The target was a glycoside hydrolase from a Verrucomicrobiota bacterium, possibly just one domain of the enzyme. The site consisted mostly of loops, with a few strand residues, and mixed aromatic side chains and prolines with acidic groups.

Target sequence: MKKNITRETNQQSAAGDQLLTSPVRFEFESATAKAVGVAGTFNEWDPSVAGMHPDGEGRWVRELILPPGTYEYRFVVDGEWADDPRAIESTENPFGGRNAVLKVAAPTCDR

The starting design was a 65-residue minibinder: QSARRIIRGYLNQARAALPKGSRSDISREFIDNVIELTLERRDGRIIRLTALLANGERRTFELPQ

In silico complex, binder last:
């Protein structure tokens, strides 16, 4: 058993190539935004590489594979930073606003 | 997490804190030339950044409160 395999998420195949962590899914709801992105500690807070995709229901989504760890992020909505209104944990941003805190757990795979 | 990644992160965030007419002062080309960044903090907020460029020039940005 080489590649890590975790089951709880959807009982998919056991020996997958990286079943240790599911992609982190970011979501932002706005019916009026023309562009949304997510930026944070994982991408140098760079909004130019942070685009999210509209799903046709007024929701913007982006999936990222992130190693276990703690990350902070905000959304960029039509060129302006915005807090994540759904964040359960947040910290003050020294440039203003609040950073959402995202914790990606290490896998708990055991037999 | 090199110093360069940290500097770029601070400058990307500082750019958005500037008035819209001043954001071009922190262009991508500017960020790529910064070799050292000094931050002044007050009450948990960054109020001033001073960037040292590769050519020896220093630029200071005052952030709105």
């Amino acid at each position: 058993m080489k590649k890590n395999i975790t089951r709880e998420t959807n009982q998919q195949s056991a020996a997958g190539d990286q079943l240790l962590t599911s992609p982190v899914r970011f979501e932002f709801e706005s019916a009026t935004a023309k562009a949304v992105g997510v930026a944070g500690t994982f991408n140098e807070w760079d909004p130019s590489v942070a685009g999210m995709h509209p799903d046709g229901e007024g929701r913007w989504v982006r999936e990222l594979i992130l190693p276990p760890g703690t990350y902070e992020y905000r959304f960029v909505v039509d060129g302006e930073w915005a807090d994540d209104p759904r964040a359960i944990e947040s910290t003050e941003n020294p440039f203003g606003g609040r950073n959402a805190v995202l914790k990606v757990a290490a896998p708990t795979c055991d037999r | 997490q090199s110093a360069r990644r940290i500097i770029r992160g601070y400058l990307n965030q500082a750019r958005a804190a500037l008035p819209k007419g001043s954001r071009s002062d922190i262009s991508r080309e500017f960020i790529d030339n910064v070799i050292e960044l000094t931050l002044e903090r007050r009450d948990g907020r960054i109020i001033r950044l001073t960037a040292l460029l590769a050519n020896g020039e220093r630029r200071t940005f005052e952030l709105p409160q």

All structures and binding outcomes here were computed, and none was measured at the bench. Each round altered the best design so far, which I call the template, and was judged against it.

Round 1 tried Arg23Asn + Arg45Asn. Arg23, in the binder's second helix, formed a salt bridge with target Glu80, while Arg45, in its second strand, rested against target Pro94. Predicted binding deteriorated. Asn23 had no lasting partner, Asn45 only grazed target Asn93 and Pro94, and the binder shifted. Losing the charge pair probably contributed, although this round could not separate the two substitutions.

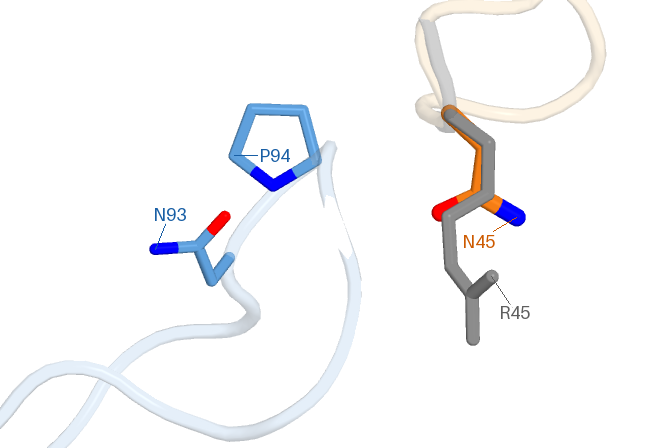
Arg45Asn near target Asn93 and Pro94, with the old binder overlaid on the new pose, the old side chain in gray, the new one in orange and target residues in blue. In every panel, a dashed line is a polar contact in that particular model; some don't hold up in repeat predictions, and the text doesn't count them.

Round 2 put Ala14Arg + Ala17Arg into the first helix, where Ala14 lay against target Phe95 and Ala17 just reached the same ring. The modelled complex appeared far less stable than the template's. The variant could not be placed reliably, so its contacts were unknown. Two long, charged side chains may have been too much to fit beside a hydrophobic ring.

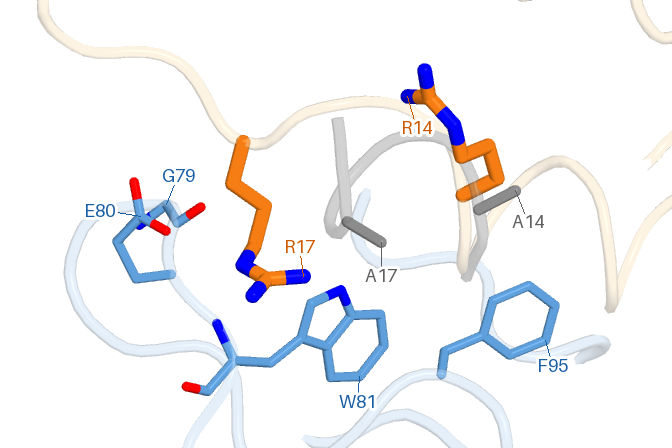
Ala14Arg + Ala17Arg superimposed on the earlier pose, with target Gly79, Glu80, Trp81 and Phe95.

Round 3 tested Tyr10Asn, at another first-helix position touching target Phe95. The variant was predicted to be affinity-enhancing and became the template. Asn10 still touched Phe95, so the contacts did not explain the gain. Perhaps the smaller side chain let the target's ring settle more comfortably.

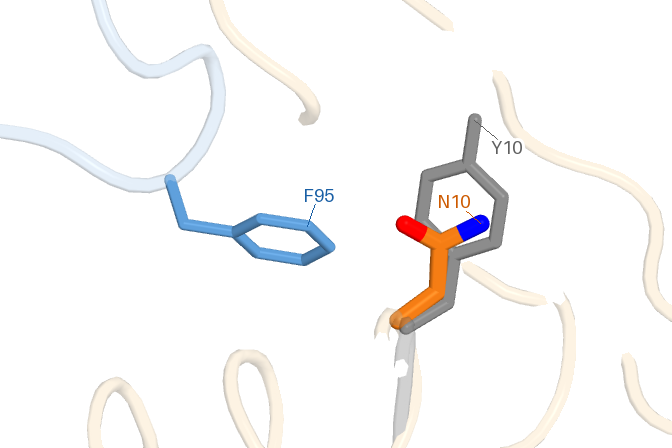
Tyr10Asn beside target Phe95.

Round 4 took Arg23Asn alone, replacing the arginine paired with target Glu80. Swapping it in left a weaker predicted binder. Asn23 held no steady contact, and binder Asn12 and Arg28 both lost touch with target Asp46. A short, neutral amide presumably had neither the reach nor the charge to hold Glu80.

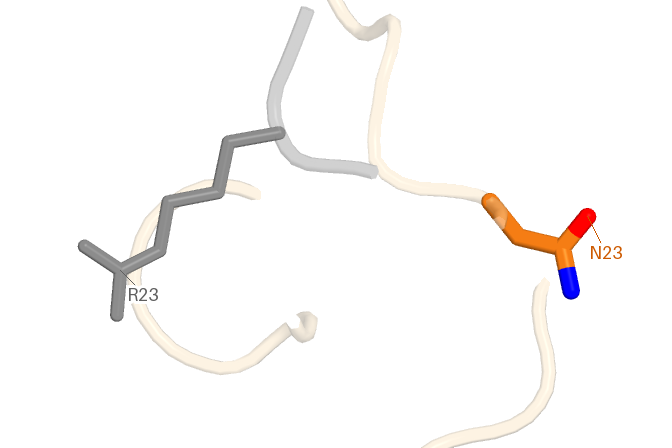
Arg23Asn, with the old binder overlaid on the new pose and no target residue near enough to draw.

Round 5 combined Arg41Ile + Arg45Tyr in the binder's strands. Arg41 had brushed target Pro94, and Arg45 had leaned on it. With this pair, computed affinity fell. Ile41 made no lasting contact, while Tyr45 hydrogen-bonded to target Glu92 and lay against Gly96 in a shifted pose. The new contacts apparently did not make up for what was disturbed around the proline.

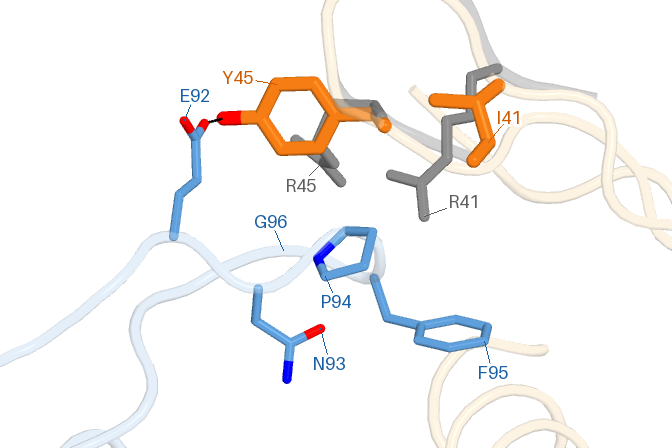
Arg41Ile + Arg45Tyr along the target segment from Glu92 to Gly96.

Round 6 tried Gln13Asn + Ala17Ile. In the first helix, Gln13 touched target Trp45 and Phe95 and hydrogen-bonded to Asn93, while Ala17 skimmed Phe95. Relative to the template, predicted binding deteriorated sharply, and no dependable pose emerged. Shortening the glutamine could have pulled its amide away from Asn93, and beta-branched isoleucine can sit awkwardly in a helix, but either substitution might have been responsible.

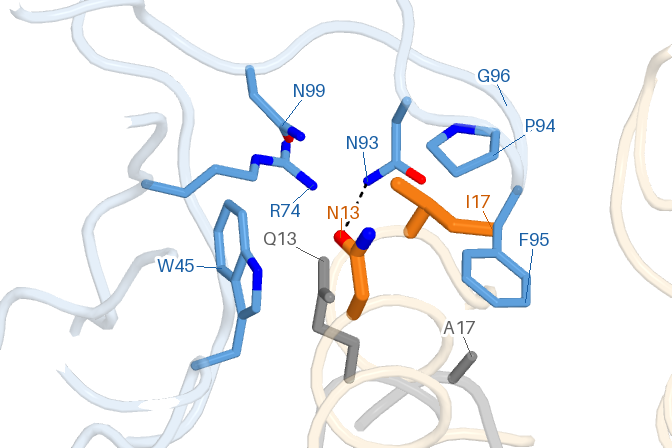
Gln13Asn + Ala17Ile with target residues including Trp45, Asn93 and Phe95.

Round 7 introduced Ala16Leu where the first helix met target Trp81. Modelled binding improved, and the substitution joined Tyr10Asn in the template. Leu16 kept the tryptophan contact, binder Gln13 gained a backbone hydrogen bond to Trp81, and binder Arg23 gained a hydrogen bond to the backbone of target Gly79. Leucine likely covered more of the indole ring than a methyl group could, helping its neighbours settle.

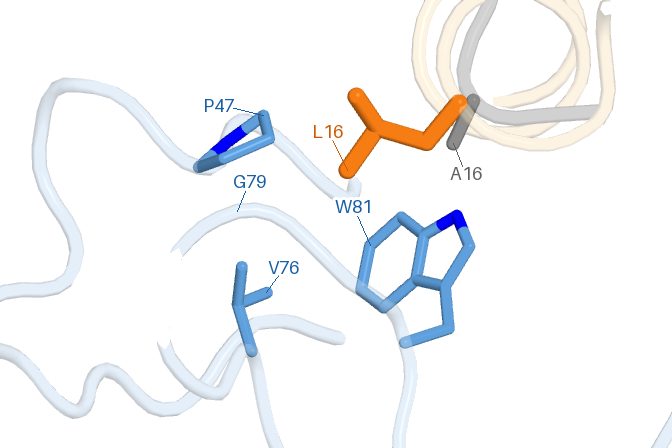
Ala16Leu among target Pro47, Val76, Gly79 and Trp81.

Round 8 tested Gln13Ile + Arg28Ser. Gln13 now touched target Trp45, Trp81 and Phe95 while bonding to Asn93, and Arg28, in the third helix, hydrogen-bonded to target Ser48. The complex was predicted to be less stable than the template's. Ile13 kept the aromatic contacts but lost the Asn93 bond, and Ser28 had no steady partner. Binder Leu16 reached target Val76, while binder Arg8 no longer lay against target Glu44. The missing polar contacts were a plausible cause, with each substitution's share unknown.

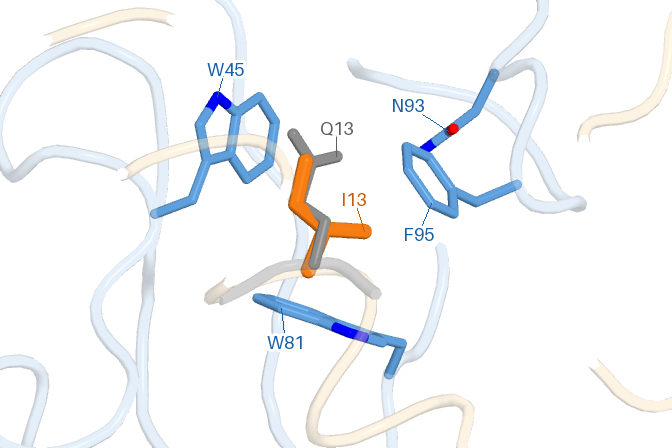
Gln13Ile with target Trp45, Trp81, Asn93 and Phe95.

Round 9 paired Arg15Trp + Leu16Met in the first helix. Arg15 had lightly touched target Pro47, and Leu16 had rested on target Trp81. The variant came out as strongly affinity-lowering in the predictions. Trp15 found no stable contact, Met16 lay along target Gly79, Glu80 and Trp81, and binder Gln13 lost its backbone bond to Trp81. Removing a positive charge near an acidic loop could have hurt, as could the more flexible methionine.

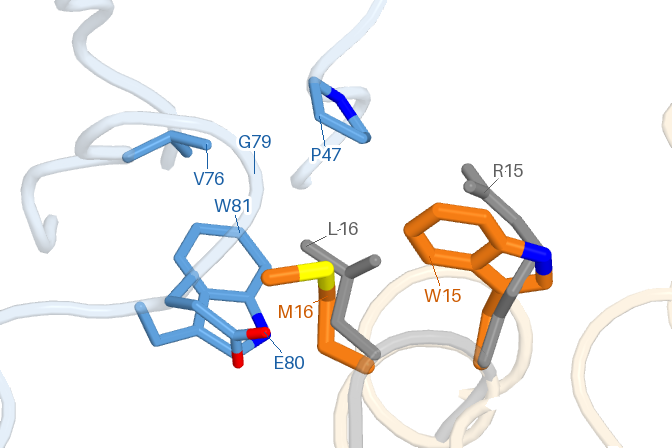
Arg15Trp + Leu16Met near target Pro47, Val76, Gly79, Glu80 and Trp81.

Round 10 tried Asn12Leu. This first-helix asparagine hydrogen-bonded to the backbone of target Glu44 and nestled against Trp45, Asp46 and Pro47. The swap left a much weaker binder in the model. Leu12 still touched Trp45 and Asp46, and binder Leu16 picked up target Val76, but the hydrogen bond and the Pro47 contact were gone. Leucine is roughly similar in shape but has no polar group, which suggested that the amide was what mattered.

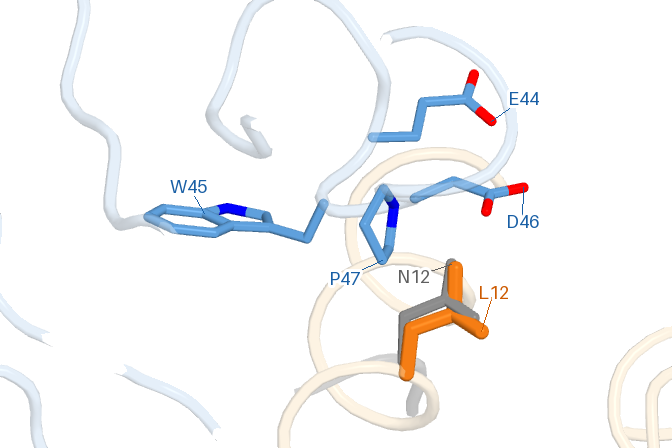
Asn12Leu beside target Glu44, Trp45, Asp46 and Pro47.

Round 11 made Arg23Phe, replacing the residue that held both target Glu80 and the Gly79 backbone. Expected affinity fell steeply. Phe23 made no persistent contact, although binder Leu16 again reached target Val76. As with asparagine here, the likely problem was the loss of a long, positively charged hydrogen-bond donor.

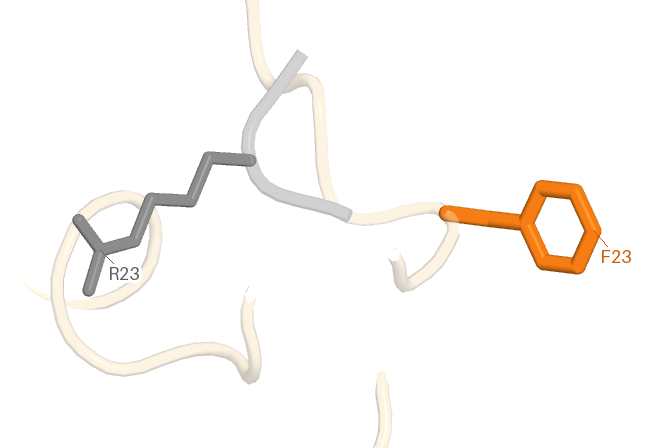
Arg23Phe, with the old binder superimposed on the new pose and no target residue within drawing range.

Round 12 tested Lys20Gln + Arg45Ala. Lys20, in the second helix, formed a salt bridge with target Glu80, and Arg45 lay against target Pro94 and Gly96. Compared with the template, computed binding worsened. Gln20 had no steady partner, and Ala45 only just reached Pro94. Either the lost charge pair or the reduced packing could have accounted for it.

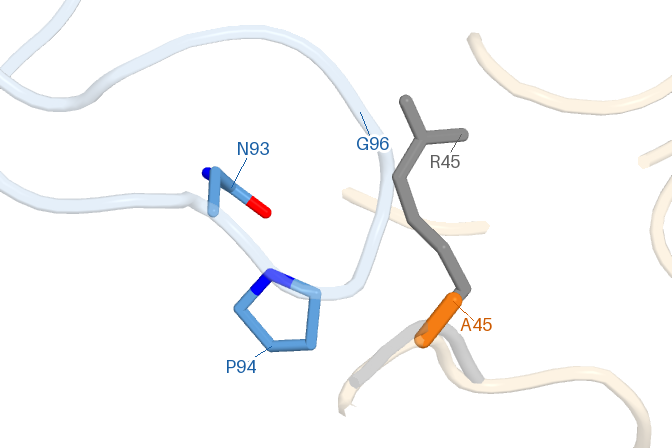
Arg45Ala near target Asn93, Pro94 and Gly96.

Round 13 tried Ala17Leu + Asp25Glu. Ala17 had only glancing contact with target Phe95, and Asp25, in the second helix, had no lasting contact. Predicted binding improved, and both substitutions entered the template. Leu17 touched target Trp81 as well as Phe95, binder Leu16 gained target Val76, and Glu25 remained unengaged. A leucine bridging the aromatic rings was the likelier explanation, though it was not tested alone. The earlier arginine and isoleucine at this position had also come with partner substitutions, so they gave no clean comparison.

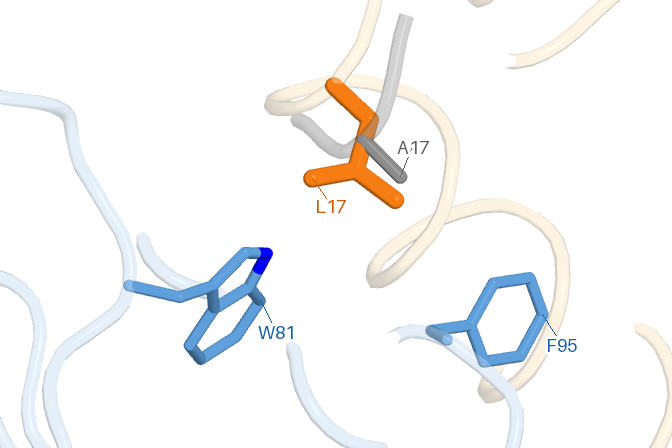
Ala17Leu with target Trp81 and Phe95.

Round 14 introduced Asn12Lys, replacing the amide that bonded to the backbone of target Glu44 and touched Trp45, Asp46 and Pro47. The computed complex looked far less stable than the template's. Lys12 stayed against Trp45 and Asp46 and formed a salt bridge with the latter, but lost the backbone bond. The pose moved, separating binder Leu16 from target Pro47 and binder Leu49 from target Phe95. Together with the leucine result, this suggested that the spot needed asparagine's particular fit and hydrogen bond.

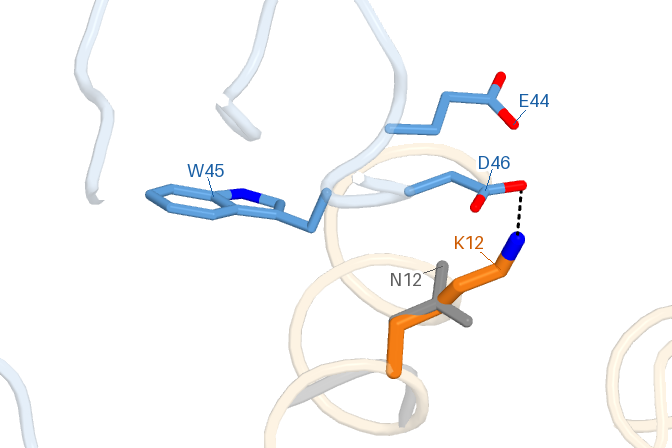
Asn12Lys near target Glu44, Trp45 and Asp46, with the old binder overlaid on the new pose.

Round 15 combined Gln13Met + Arg15Asn. Gln13 sat among the target's aromatic rings and bonded to Asn93, while Arg15 by now formed a salt bridge with target Asp46 and leaned on Pro47. The variant was predicted to be affinity-lowering. Met13 retained the ring contacts and the backbone bond to Trp81 but, like isoleucine, lost the Asn93 bond. Asn15 held on to nothing, so lost polar interactions at either position could have been the cause.

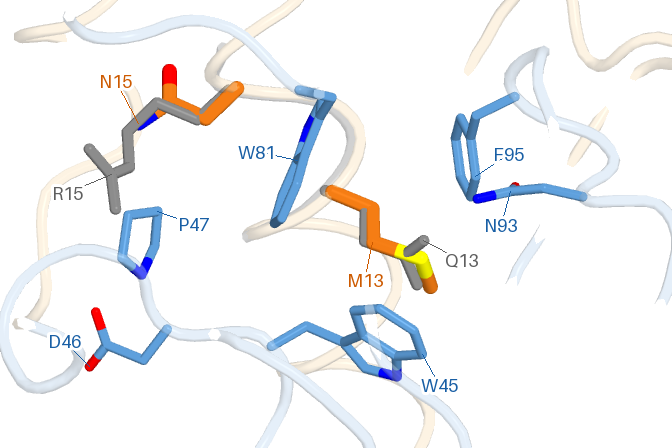
Gln13Met + Arg15Asn with target Trp45, Asp46, Pro47, Trp81, Asn93 and Phe95.

Round 16 tested Arg5His near the start of the first helix. Arg5 hydrogen-bonded to the backbone of target Thr41 and lay against Glu44 in a salt bridge. The swap left a predicted binder about as good as the template, which was retained. His5 kept the Thr41 bond and the Glu44 contact, with a hydrogen bond replacing the salt bridge. That charge pair seemed to contribute little.

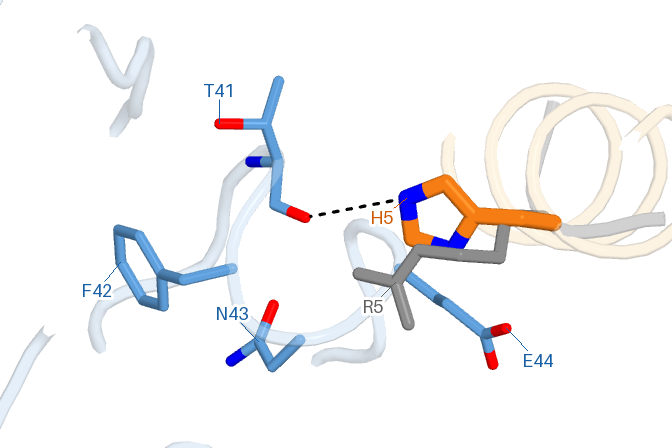
Arg5His beside target Thr41, Phe42, Asn43 and Glu44.

Round 17 made Leu16Gly, where the leucine touched target Pro47, Val76 and Trp81. Modelled affinity dropped. Gly16 only skimmed target Gly79, Glu80 and Trp81, and binder Asn12 lost its Pro47 contact. This mirrored the gain from alanine to leucine and pointed to hydrophobic packing, though glycine may also have loosened the helix.

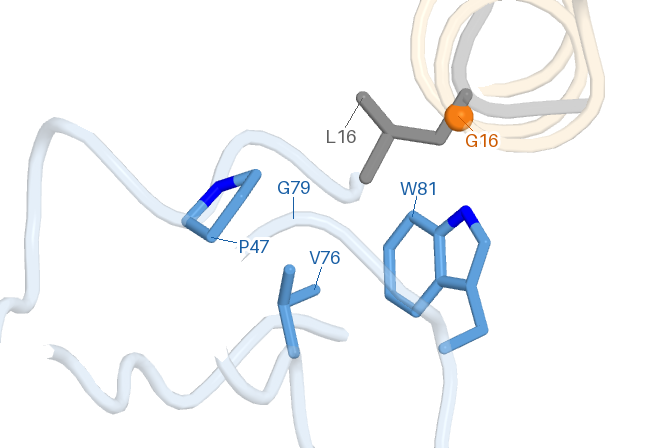
Leu16Gly among target Pro47, Val76, Gly79 and Trp81.

Round 18 tried Arg5Lys, again replacing the arginine that engaged target Thr41 and Glu44. Predicted binding was essentially unchanged, and the template kept its arginine. Lys5 touched Glu44 without the salt bridge or the Thr41 bond. Those interactions were apparently dispensable, perhaps because neighbouring binder Arg8 also paired with Glu44.

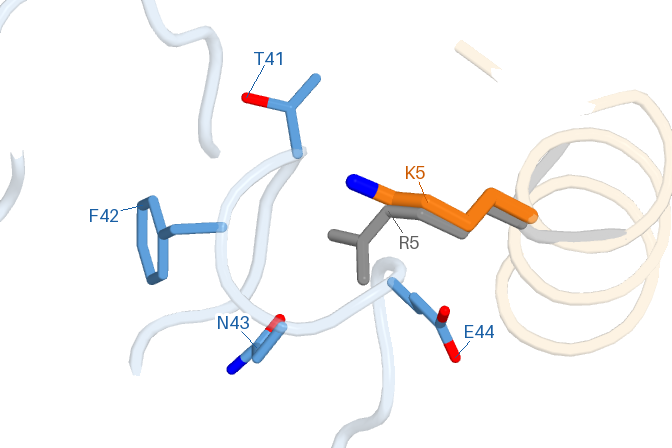
Arg5Lys beside the target loop from Thr41 to Glu44.

Round 19 tested Arg15Glu, reversing the charge of the residue that paired with target Asp46 and rested on Pro47. Computed binding deteriorated greatly. Glu15 had no stable contact, and the binder shifted. An attraction to Asp46 had probably become a repulsion, which also fitted the losses in the paired rounds that removed this arginine.

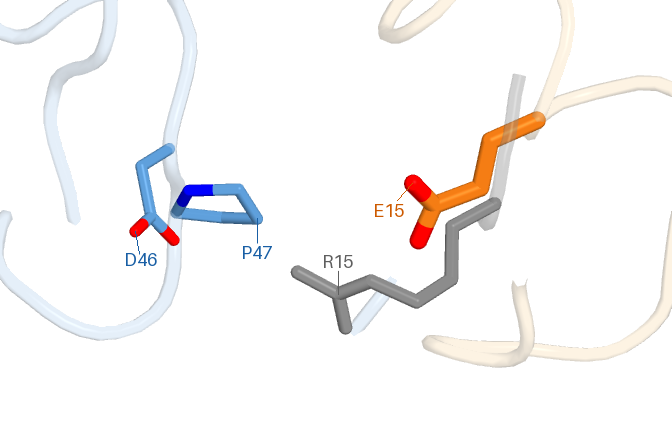
Arg15Glu near target Asp46 and Pro47.

The best design overall was the template from round 13, carrying Tyr10Asn + Ala16Leu + Ala17Leu + Asp25Glu. It was predicted to bind far better than the starting design, and its interface was modelled with confidence.

Final sequence: QSARRIIRGNLNQARLLLPKGSRSEISREFIDNVIELTLERRDGRIIRLTALLANGERRTFELPQ

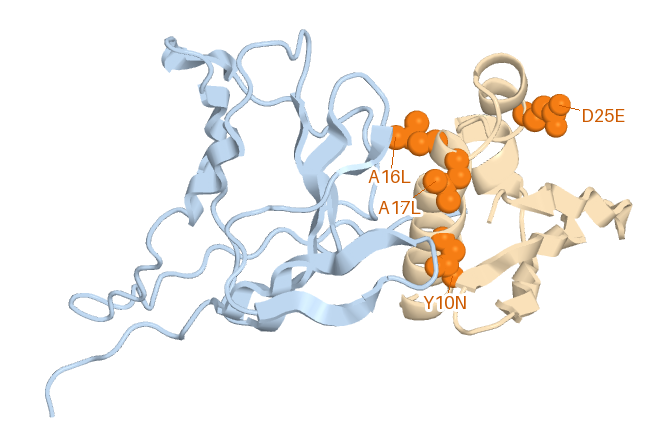
The whole final complex, with the target in pale blue, the binder in pale orange and the side chains that differ from the start as orange spheres.

For this target, the predictions favored a first helix that covered the aromatic patch while keeping specific polar contacts. Binder position 16 did best with leucine against target Pro47, Val76 and Trp81, and leucine at 17 probably helped by spanning Trp81 and Phe95. Beside Phe95, asparagine was preferred to tyrosine at binder position 10, and position 14 stayed a small alanine. The favored polar residues were binder Asn12 for the backbone of target Glu44, Arg15 for target Asp46, Arg23 for target Gly79 and Glu80 and, on evidence from paired substitutions only, Gln13 for target Asn93. The binder's strands covered the target's Pro94 to Gly96 loop, with a backbone hydrogen bond from the untested Ile46, while binder position 5 tolerated histidine or lysine.

The predictions argued most clearly against replacing the binder's Asn12 amide, even for a new salt bridge, and against an acid at 15, a neutral residue at 23 or glycine at 16. They also disfavored arginines at 14 and 17 together, and every pair of substitutions that removed binder Arg45.